Reading an antibody interface with a biotin attachment protein

The target is a biotin attachment protein, or possibly one domain of it. The site is a patch of strands and loops where acidic side chains lie beside nonpolar ones, and the binder is an antibody Fv with heavy and light variable domains.

Target sequence: MSEIKIIMPKLGLTMTKGTITEWKKQEGKSVKKDEAIAVIESEKIVTDIVAPKDGILKKILHNVGDEVPIGETIAIIESEE

Starting Fv sequence: VH: QVQLQESGPGLVKPSETLSLTCTVSGFSVSSYNKHWVRQAPGKGLEWLGVIYIKGSTFYNTPFTSRLTISVDTSKNQFSLKLSSVTAADTAVYYCARVQRLAADHWGQGTLVTVSS VL: EIVLTQSPDFQSVTPKEKVTITCRASQSVSKYLHWYQQKPDQSPKLLIKHATELQSGIPSRFSGSGSGTDFTLTINSLEAEDAATYYCQQVLGKPNTFGQGTKLEIK

Predicted complex (target, then binder):
């Protein structure tokens, strides 16, 4: 079992943080590669956060409405690899 | 029973500030993003802006210098102020709760007329 | 700014017929498009969210389809109570924007 950190991505040159708009999966639920697990919002655009691999959404580190700096971890996926 | 109710003066003089309050019940104002939308008589819907859960705001381009949206968590309310109004600001004003980016509950709307 | 253009502006329809309203975006909005119904002297009411998801409490005769730039609201077997103005809204980009509206009347 390995842990994959899901980070707040940089979506544009001026972006410094993103807002968590939605969690599409609960802690403990399985996820598939490329499945949307969260929705984030920057100043100008909305985007999905997807699982990079199959696994379990082990931990959510930020709640809906949180403003999270770029590069900070928002969730942990436990992979079976 | 999620409810939103707009309140404020129905008549505002030109050049003055339009001030409205949205009182909510059945949810906490601090738990959802919130929108203001207006509709001039006989016209379509115009998005004015959003106040996010954490209190940051974004205003539609024509309103960036005149519009303020704020929240009062202790009263479970959020508010709109629009300064320097003209007859073009005459409209029905709606407040709305947003869930998953969709306005799933709206106030009944309040007509504000800008007139001498 | 993302412009939404609805078609038609106005339609007079007979009860029990199928009605189709379209919304075209000036650039892709992915699935981030909603549909609202507004009856005279009432506030808007959410019908469809994220292009295809029927809102709780909305009759199943309403459906939505599309993604990207082309979207459709369909009313299967129109009822008299469906006389209203319908708006699409995109929420991918800020400012959020509405289409100009489509008014449905009953013949």
């Amino acid at each position: 079992m390995s842990e994959i950190k899901i980070i707040m991505p940089k979506l544009g040159l001026t972006m410094t943080k993103g807002t968590i708009t939605e969690w599409k999966k609960q802690e403990g639920k399985s996820v598939k590669k490329d499945e949307a697990i969260a929705v984030i919002e920057s100043e100008k655009i909305v985007t999905d956060i997807v699982a990079p691999k199959d696994g379990i959404l082990k931990k959510i580190l930020h709640n809906v409405g949180d403003e999270v700096p770029i590069g900070e971890t928002i969730a942990i996926i436990e992979s079976e690899e | 029973q999620v409810q939103l109710q707009e309140s404020g003066p129905g008549l505002v003089k030109p050049s003055e500030t339009l001030s409205l309050t949205c009182t909510v019940s059945g949810f906490s104002v601090s738990s959802y993003n919130k929108h203001w939308v207006r509709q001039a008589p006989g016209k379509g819907l115009e998005w004015l802006g959003v106040i996010y859960i954490k209190g940051s705001t974004f205003y539609n381009t024509p309103f960036t210098s005149r519009l303020t949206i704020s929240v009062d968590t202790s009263k479970n309310q959020f508010s709109l102020k629009l300064s320097s109004v003209t007859a073009a600001d005459t409209a029905v004003y709606y407040c709305a709760r947003v869930q998953r980016l969709a306005a799933d509950h709206w106030g009944q709307g309040t007509l504000v007329t800008v007139s001498s | 700014e993302i412009v939404l253009t609805q078609s038609p502006d106005f339609q007079s329809v007979t009860p029990k017929e199928k009605v189709t309203i379209t919304c075209r975006a000036s650039q892709s909005v992915s699935k981030y498009l909603h549909w609202y119904q507004q009856k005279p002297d009432q506030s808007p009411k959410l019908l469809i969210k994220h292009a295809t998801e029927l809102q709780s409490g909305i009759p199943s005769r309403f459906s939505g389809s599309g993604s990207g730039t082309d979207f459709t609201l369909t009313i299967n077997s129109l009822e008299a109570e469906d006389a209203a103005t319908y708006y699409c809204q995109q929420v991918l980009g800020k400012p959020n924007t509405f289409g100009q509206g489509t008014k449905l009347e009953i013949k």

The site takes in target strand residues T19, T21, E22, V39, E41, V46 to D48 and G65 to E67, along with loop residues K24, S42 to I45 and V64. Numbering runs sequentially along each chain and follows no antibody scheme. All structures and binding outcomes here are computed rather than measured. Each mutant is made from and compared with the template, meaning the best design so far.

1. The mutation is N to G at heavy-chain position 33, in CDR-H1, where the asparagine only grazes target E41. Binding is expected to decrease relative to the template, so N33 stays. The mutant has no reliable modelled placement, and so faint a contact does not explain the loss. Glycine may leave the loop too flexible.

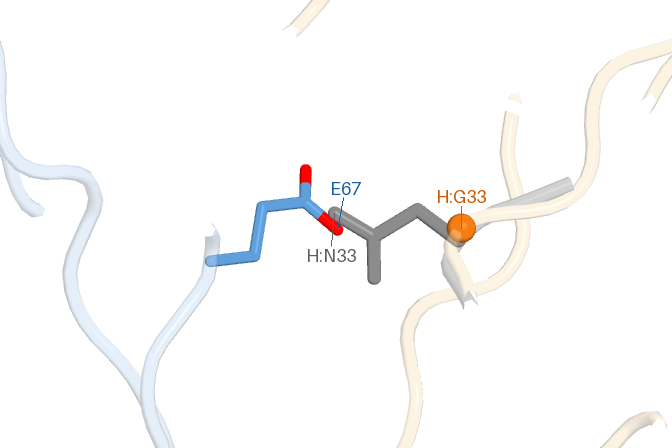
Heavy-chain N to G at position 33 with target E67, the old binder laid onto the new pose; the old side chain is gray, the new residue orange and the target blue. Dashes in these pictures mark polar contacts in a single prediction; some don't hold up in repeat predictions, and the text doesn't count them.

2. Heavy-chain S56, in CDR-H2, hydrogen bonds to target E67. With S to Y at position 56, the Fv is predicted to bind less strongly, and serine is retained. The new arrangement is uncertain, but a bulky ring probably cannot put its hydroxyl where serine does.

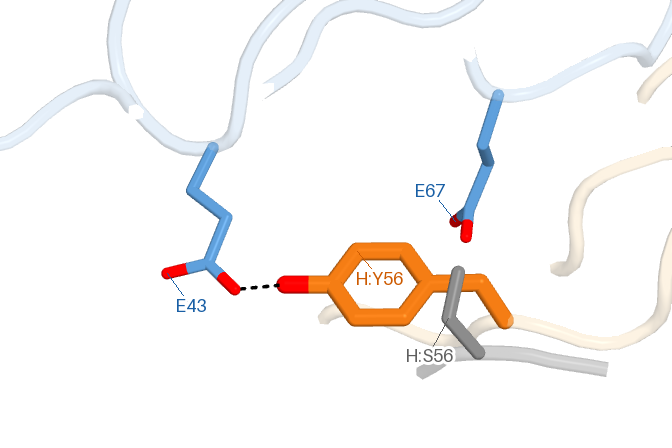
Heavy-chain S to Y at position 56, with target E43 and E67.

3. The mutation is L to F at light-chain position 92, in CDR-L3. Leucine rests against target I45 and shares a backbone hydrogen bond with target V46. In a word, the prediction is better, and this mutant becomes the template. Phenylalanine keeps the same contacts, so they alone do not explain the gain; its broad ring may cover the isoleucine more fully.

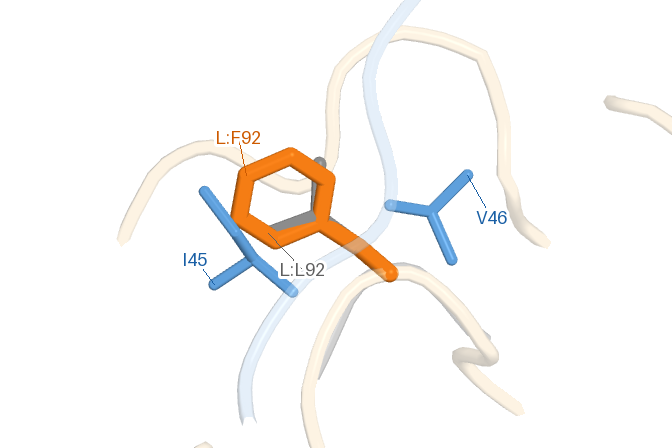
Light-chain L to F at position 92, with target I45 and V46.

4. Two heavy-chain mutations come together in CDR-H2: Y to E at position 52 and S to P at position 56. The tyrosine lies against target E41 and hydrogen bonds to it, while the serine bonds to target E67. Binding is expected to fall sharply, and neither is kept. No dependable complex emerges. Glutamate could repel target E41 and proline could distort the loop, but their effects cannot be separated.

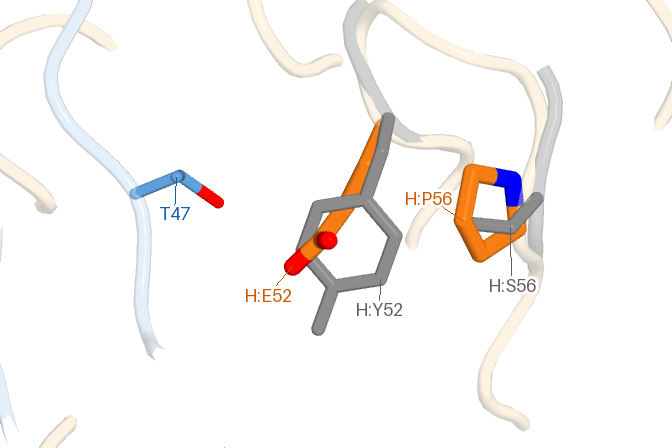
Heavy-chain Y to E at position 52 and S to P at position 56 with target T47, the old binder laid onto the new pose.

5. This mutant pairs light-chain Y to H at position 32, in CDR-L1, with K to N at position 94, in CDR-L3. The tyrosine touches target V39 and V46 and hydrogen bonds to D48. The lysine forms a salt bridge with target E41, leans on E43 and bonds to the backbones of S42 and K44. The Fv is predicted to bind far less strongly, so the template stands. The geometry is unresolved, and lost packing, lost charge pairing or both could be responsible.

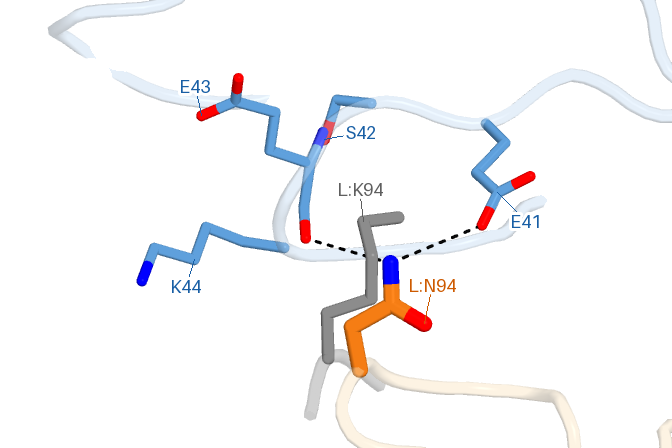
Light-chain K to N at position 94, with target E41, S42, E43 and K44.

6. Light-chain Y to K at position 32 replaces the ring that meets target V39, V46 and D48. The predicted verdict is much worse, and tyrosine stays. There is no trustworthy structure to inspect. Lysine could in principle pair with target D48, but it is probably a poor substitute for a ring against the valines.

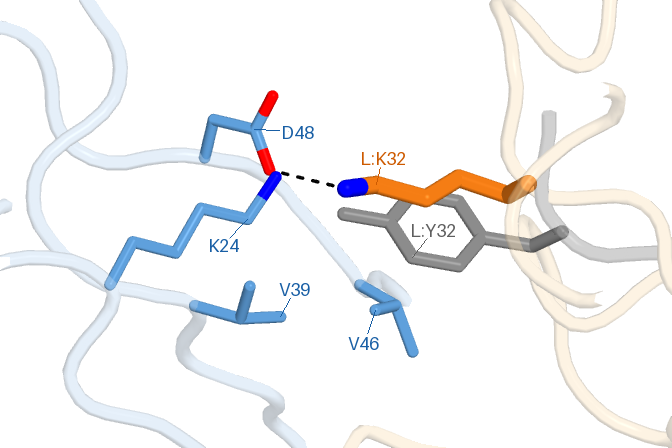
Light-chain Y to K at position 32, with target K24, V39, V46 and D48.

7. Heavy-chain R100, in CDR-H3, lies along target E22 and forms a salt bridge with it. With R to G at position 100, binding is expected to decrease, so arginine remains. Glycine only brushes target T21 and E22. Light-chain Y32 gains contacts with target T47 and the D48 backbone, and light-chain K94 with the target E43 backbone, but these apparently do not make up for the arginine.

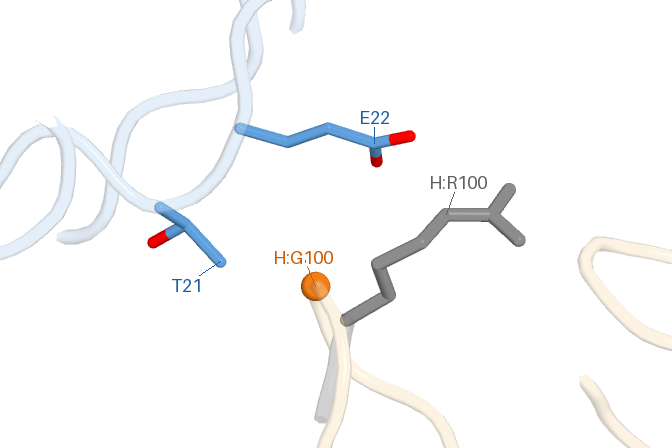
Heavy-chain R to G at position 100, with target T21 and E22.

8. Light-chain Y to F at position 32 removes the hydroxyl that bonds to target D48. This Fv is predicted to bind about as strongly as the template, which is unchanged. The ring still covers target V39 and V46 and now touches T47. Aromatic packing therefore seems to matter more here than the hydrogen bond.

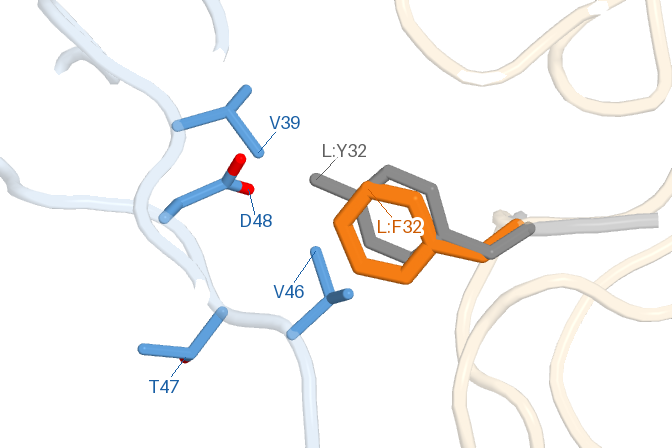
Light-chain Y to F at position 32, with target V39, V46, T47 and D48.

9. Heavy-chain R to N at position 100 exchanges the salt-bridge partner of target E22 for a short amide. In brief, the prediction is far worse, and the mutation is dropped. No convincing placement is found. Lost charge and reach probably contribute, though they do not explain why asparagine fares worse than glycine.

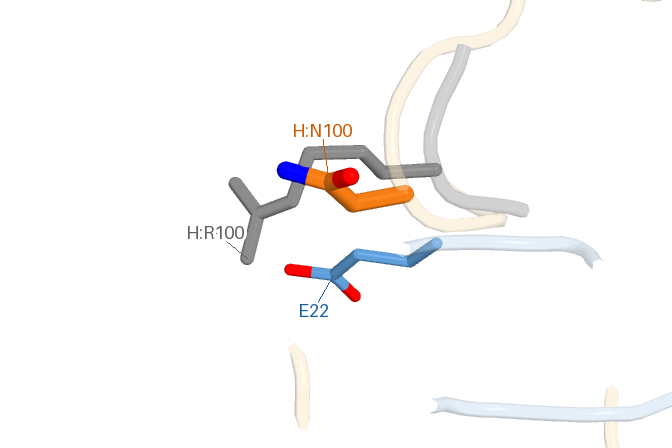
Heavy-chain R to N at position 100, with target E22.

10. Light-chain F to Y at position 92 adds a hydroxyl to the ring resting on target I45. Binding is expected to stay roughly level, and the template keeps phenylalanine. Tyrosine preserves both that packing and the backbone bond to target V46, suggesting that the hydroxyl is tolerated but adds little.

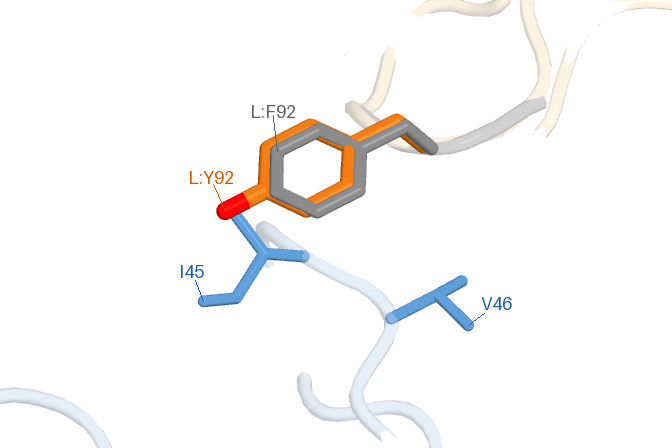
Light-chain F to Y at position 92, with target I45 and V46.

11. Heavy-chain R to H at position 100 replaces the arginine paired with target E22. The Fv is predicted to bind less strongly, so arginine stays. Histidine still touches target E22, but a hydrogen bond takes the place of the salt bridge. Heavy-chain K54 and S56 also lose contact with target E67, while light-chain Y32 trades target V39 for T47 and the D48 backbone. A shorter, mostly neutral side chain seems a poorer partner for the glutamate.

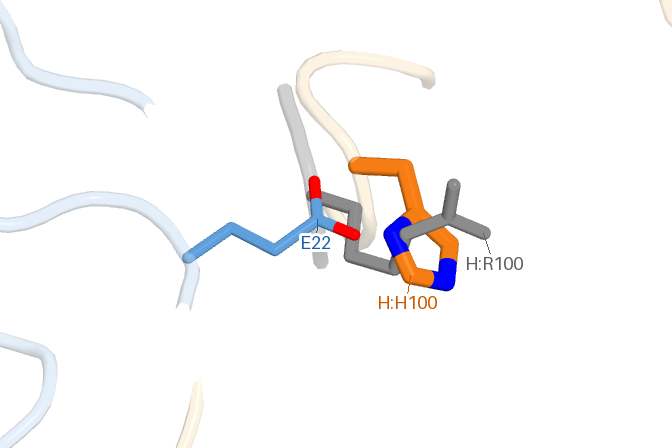
Heavy-chain R to H at position 100, with target E22.

12. The mutation is K to N at heavy-chain position 54, in CDR-H2. In the template, this lysine sits against target G65 and E67 and forms a salt bridge with D66. The computed verdict is much worse, and lysine is kept. The new contacts cannot be read reliably, but asparagine plausibly lacks the length and charge that suit this acidic stretch.

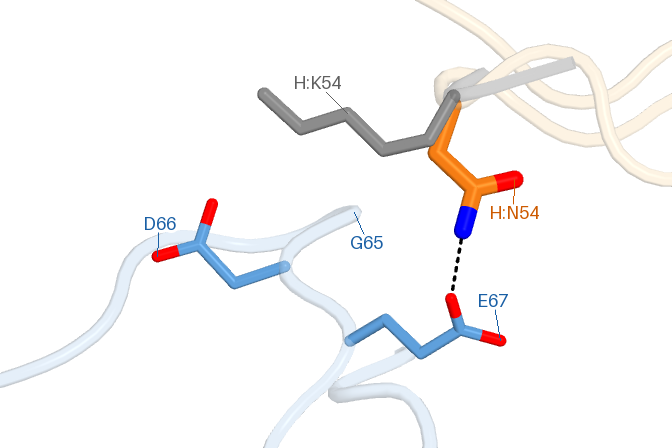
Heavy-chain K to N at position 54, with target G65, D66 and E67.

13. Heavy-chain L101, in CDR-H3, nestles against target T21 and V46. With L to K at position 101, binding is expected to drop steeply, and leucine remains. The mutant's placement is doubtful. Burying a charge against a largely nonpolar spot is probably costly, even within an acidic site.

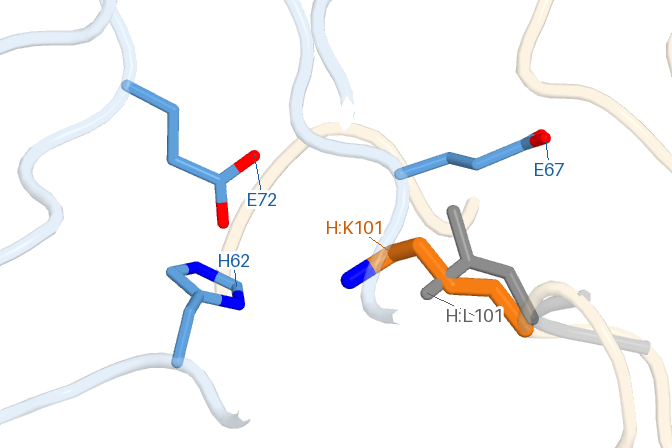
Heavy-chain L to K at position 101 with target H62, E67 and E72, the old binder laid onto the new pose.

14. Light-chain Y to P at position 32 replaces the side chain contacting target V39, V46 and D48. The Fv is predicted to bind much more weakly, so the template stands. No well-defined complex results. Proline cannot supply an aromatic face, and it may also bend CDR-L1.

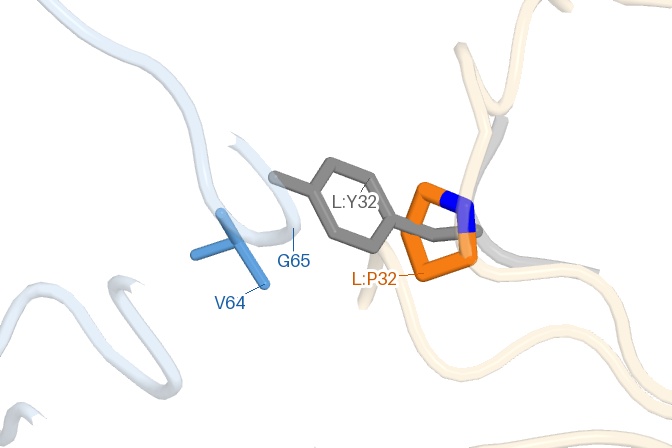
Light-chain Y to P at position 32 with target V64 and G65, the old binder laid onto the new pose.

15. Heavy-chain R to G at position 100 is combined with light-chain F to L at position 92. The arginine pairs with target E22, and the phenylalanine meets target I45 and V46. Summed up, the prediction is far worse, and neither is carried forward. The structure is uncertain, but mutants 7 and 3 separately favor arginine and phenylalanine, so the two losses probably accumulate.

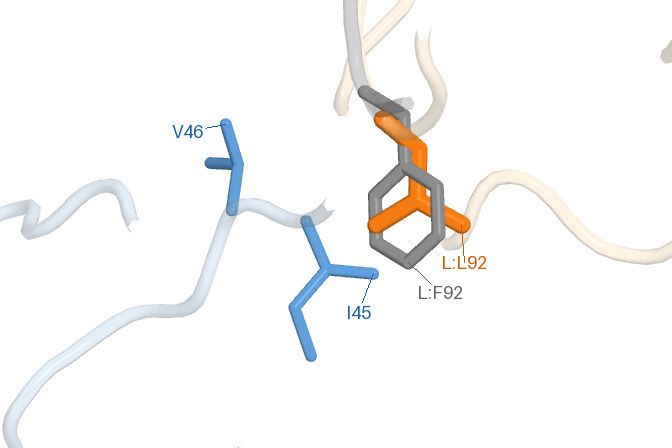
Light-chain F to L at position 92, with target I45 and V46.

16. This mutant has heavy-chain Y to K at position 52 and F to Y at position 58, both in CDR-H2. The old tyrosine touches and hydrogen bonds to target E41, while the phenylalanine scarcely reaches target E43. Binding is expected to increase, and both mutations enter the template. Heavy-chain K52 forms a salt bridge with target E41 and a hydrogen bond with T19, and heavy-chain Y58 lies against target K44. Heavy-chain K54 shifts its packing from target E67 to D66, while light-chain K94 loses contacts with target S42 and E43. The new charge pair and the new ring contact may each help, but neither is tested alone.

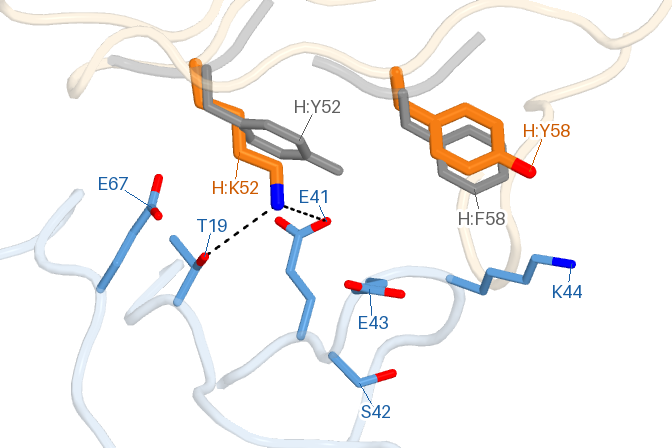
Heavy-chain Y to K at position 52 and F to Y at position 58, with target T19, E41, S42, E43, K44 and E67.

17. Heavy-chain K to N at position 54 is now made in the updated template, where the lysine rests on target D66 and forms a salt bridge with it. The Fv is predicted to bind far less strongly, and lysine stays. The pose is again unreliable. The similar outcome in both backgrounds suggests that heavy-chain K52 cannot stand in for a charge placed at target D66.

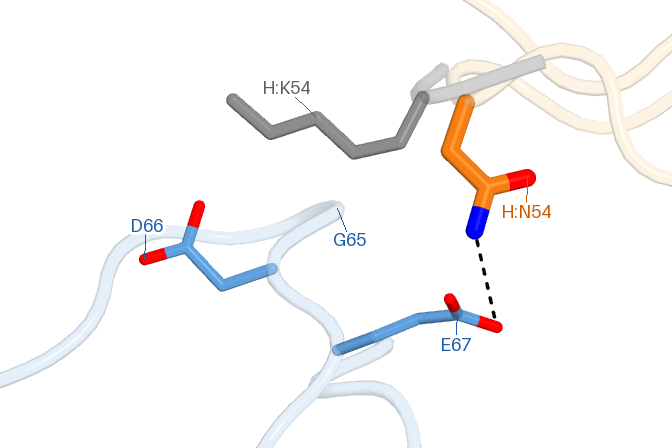
Heavy-chain K to N at position 54, with target G65, D66 and E67.

18. The mutation is G to M at light-chain position 93, in CDR-L3, where glycine makes only glancing contact with target K44 and I45. In short, the prediction is far better, and this mutant becomes the template. Methionine settles against target I45, which light-chain F92 also touches. It probably fills space that glycine leaves empty and buries more nonpolar surface.

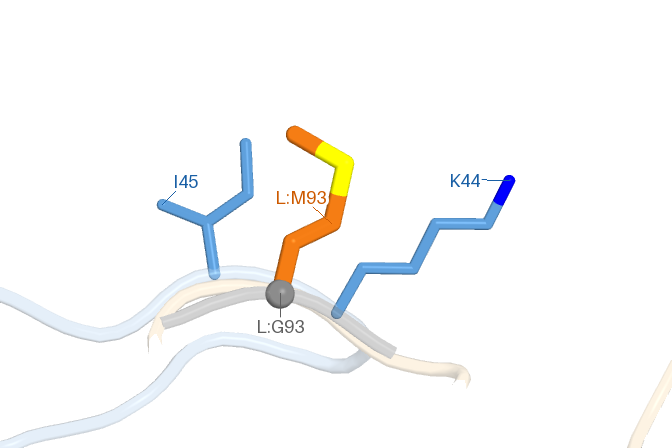
Light-chain G to M at position 93, with target K44 and I45.

Mutant 18 is the best design overall, with a confidently modelled interface and predicted binding far better than the start. It carries heavy-chain Y to K at position 52 and F to Y at position 58, plus light-chain L to F at position 92 and G to M at position 93.

Final Fv sequence: VH: QVQLQESGPGLVKPSETLSLTCTVSGFSVSSYNKHWVRQAPGKGLEWLGVIKIKGSTYYNTPFTSRLTISVDTSKNQFSLKLSSVTAADTAVYYCARVQRLAADHWGQGTLVTVSS VL: EIVLTQSPDFQSVTPKEKVTITCRASQSVSKYLHWYQQKPDQSPKLLIKHATELQSGIPSRFSGSGSGTDFTLTINSLEAEDAATYYCQQVFMKPNTFGQGTKLEIK

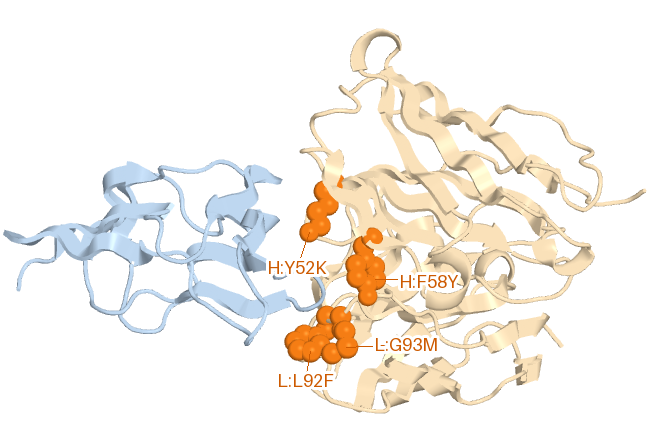
The whole final complex, with the target pale blue, the binder pale orange and the side chains that differ from the start as orange spheres.

The predictions favor long, positive side chains placed opposite particular target acids: heavy-chain K54 at target D66 and heavy-chain R100 at target E22. Heavy-chain K52 and light-chain K94 both pair with target E41, and heavy-chain Y58 rests on target E43 and K44, although these three positions change only in double mutants.

Against the nonpolar parts of the site, they favor close hydrophobic packing. Target I45 is best served by an aromatic ring at light-chain position 92 and methionine at 93, target V39 and V46 by a ring at light-chain position 32, and target T21 and V46 by leucine at heavy-chain position 101. Phenylalanine and tyrosine do about equally well at both ring positions, while the CDR-L3 backbone hydrogen bonds to target K44 and V46.

The predictions disfavor short or neutral replacements at heavy-chain positions 54 and 100, lysine at heavy-chain position 101, and lysine or proline at light-chain position 32. They also prefer heavy-chain N33 to glycine and heavy-chain S56 to tyrosine. On this target, positive charge is favored where it reaches an acid without giving up nonpolar packing on the target's valines.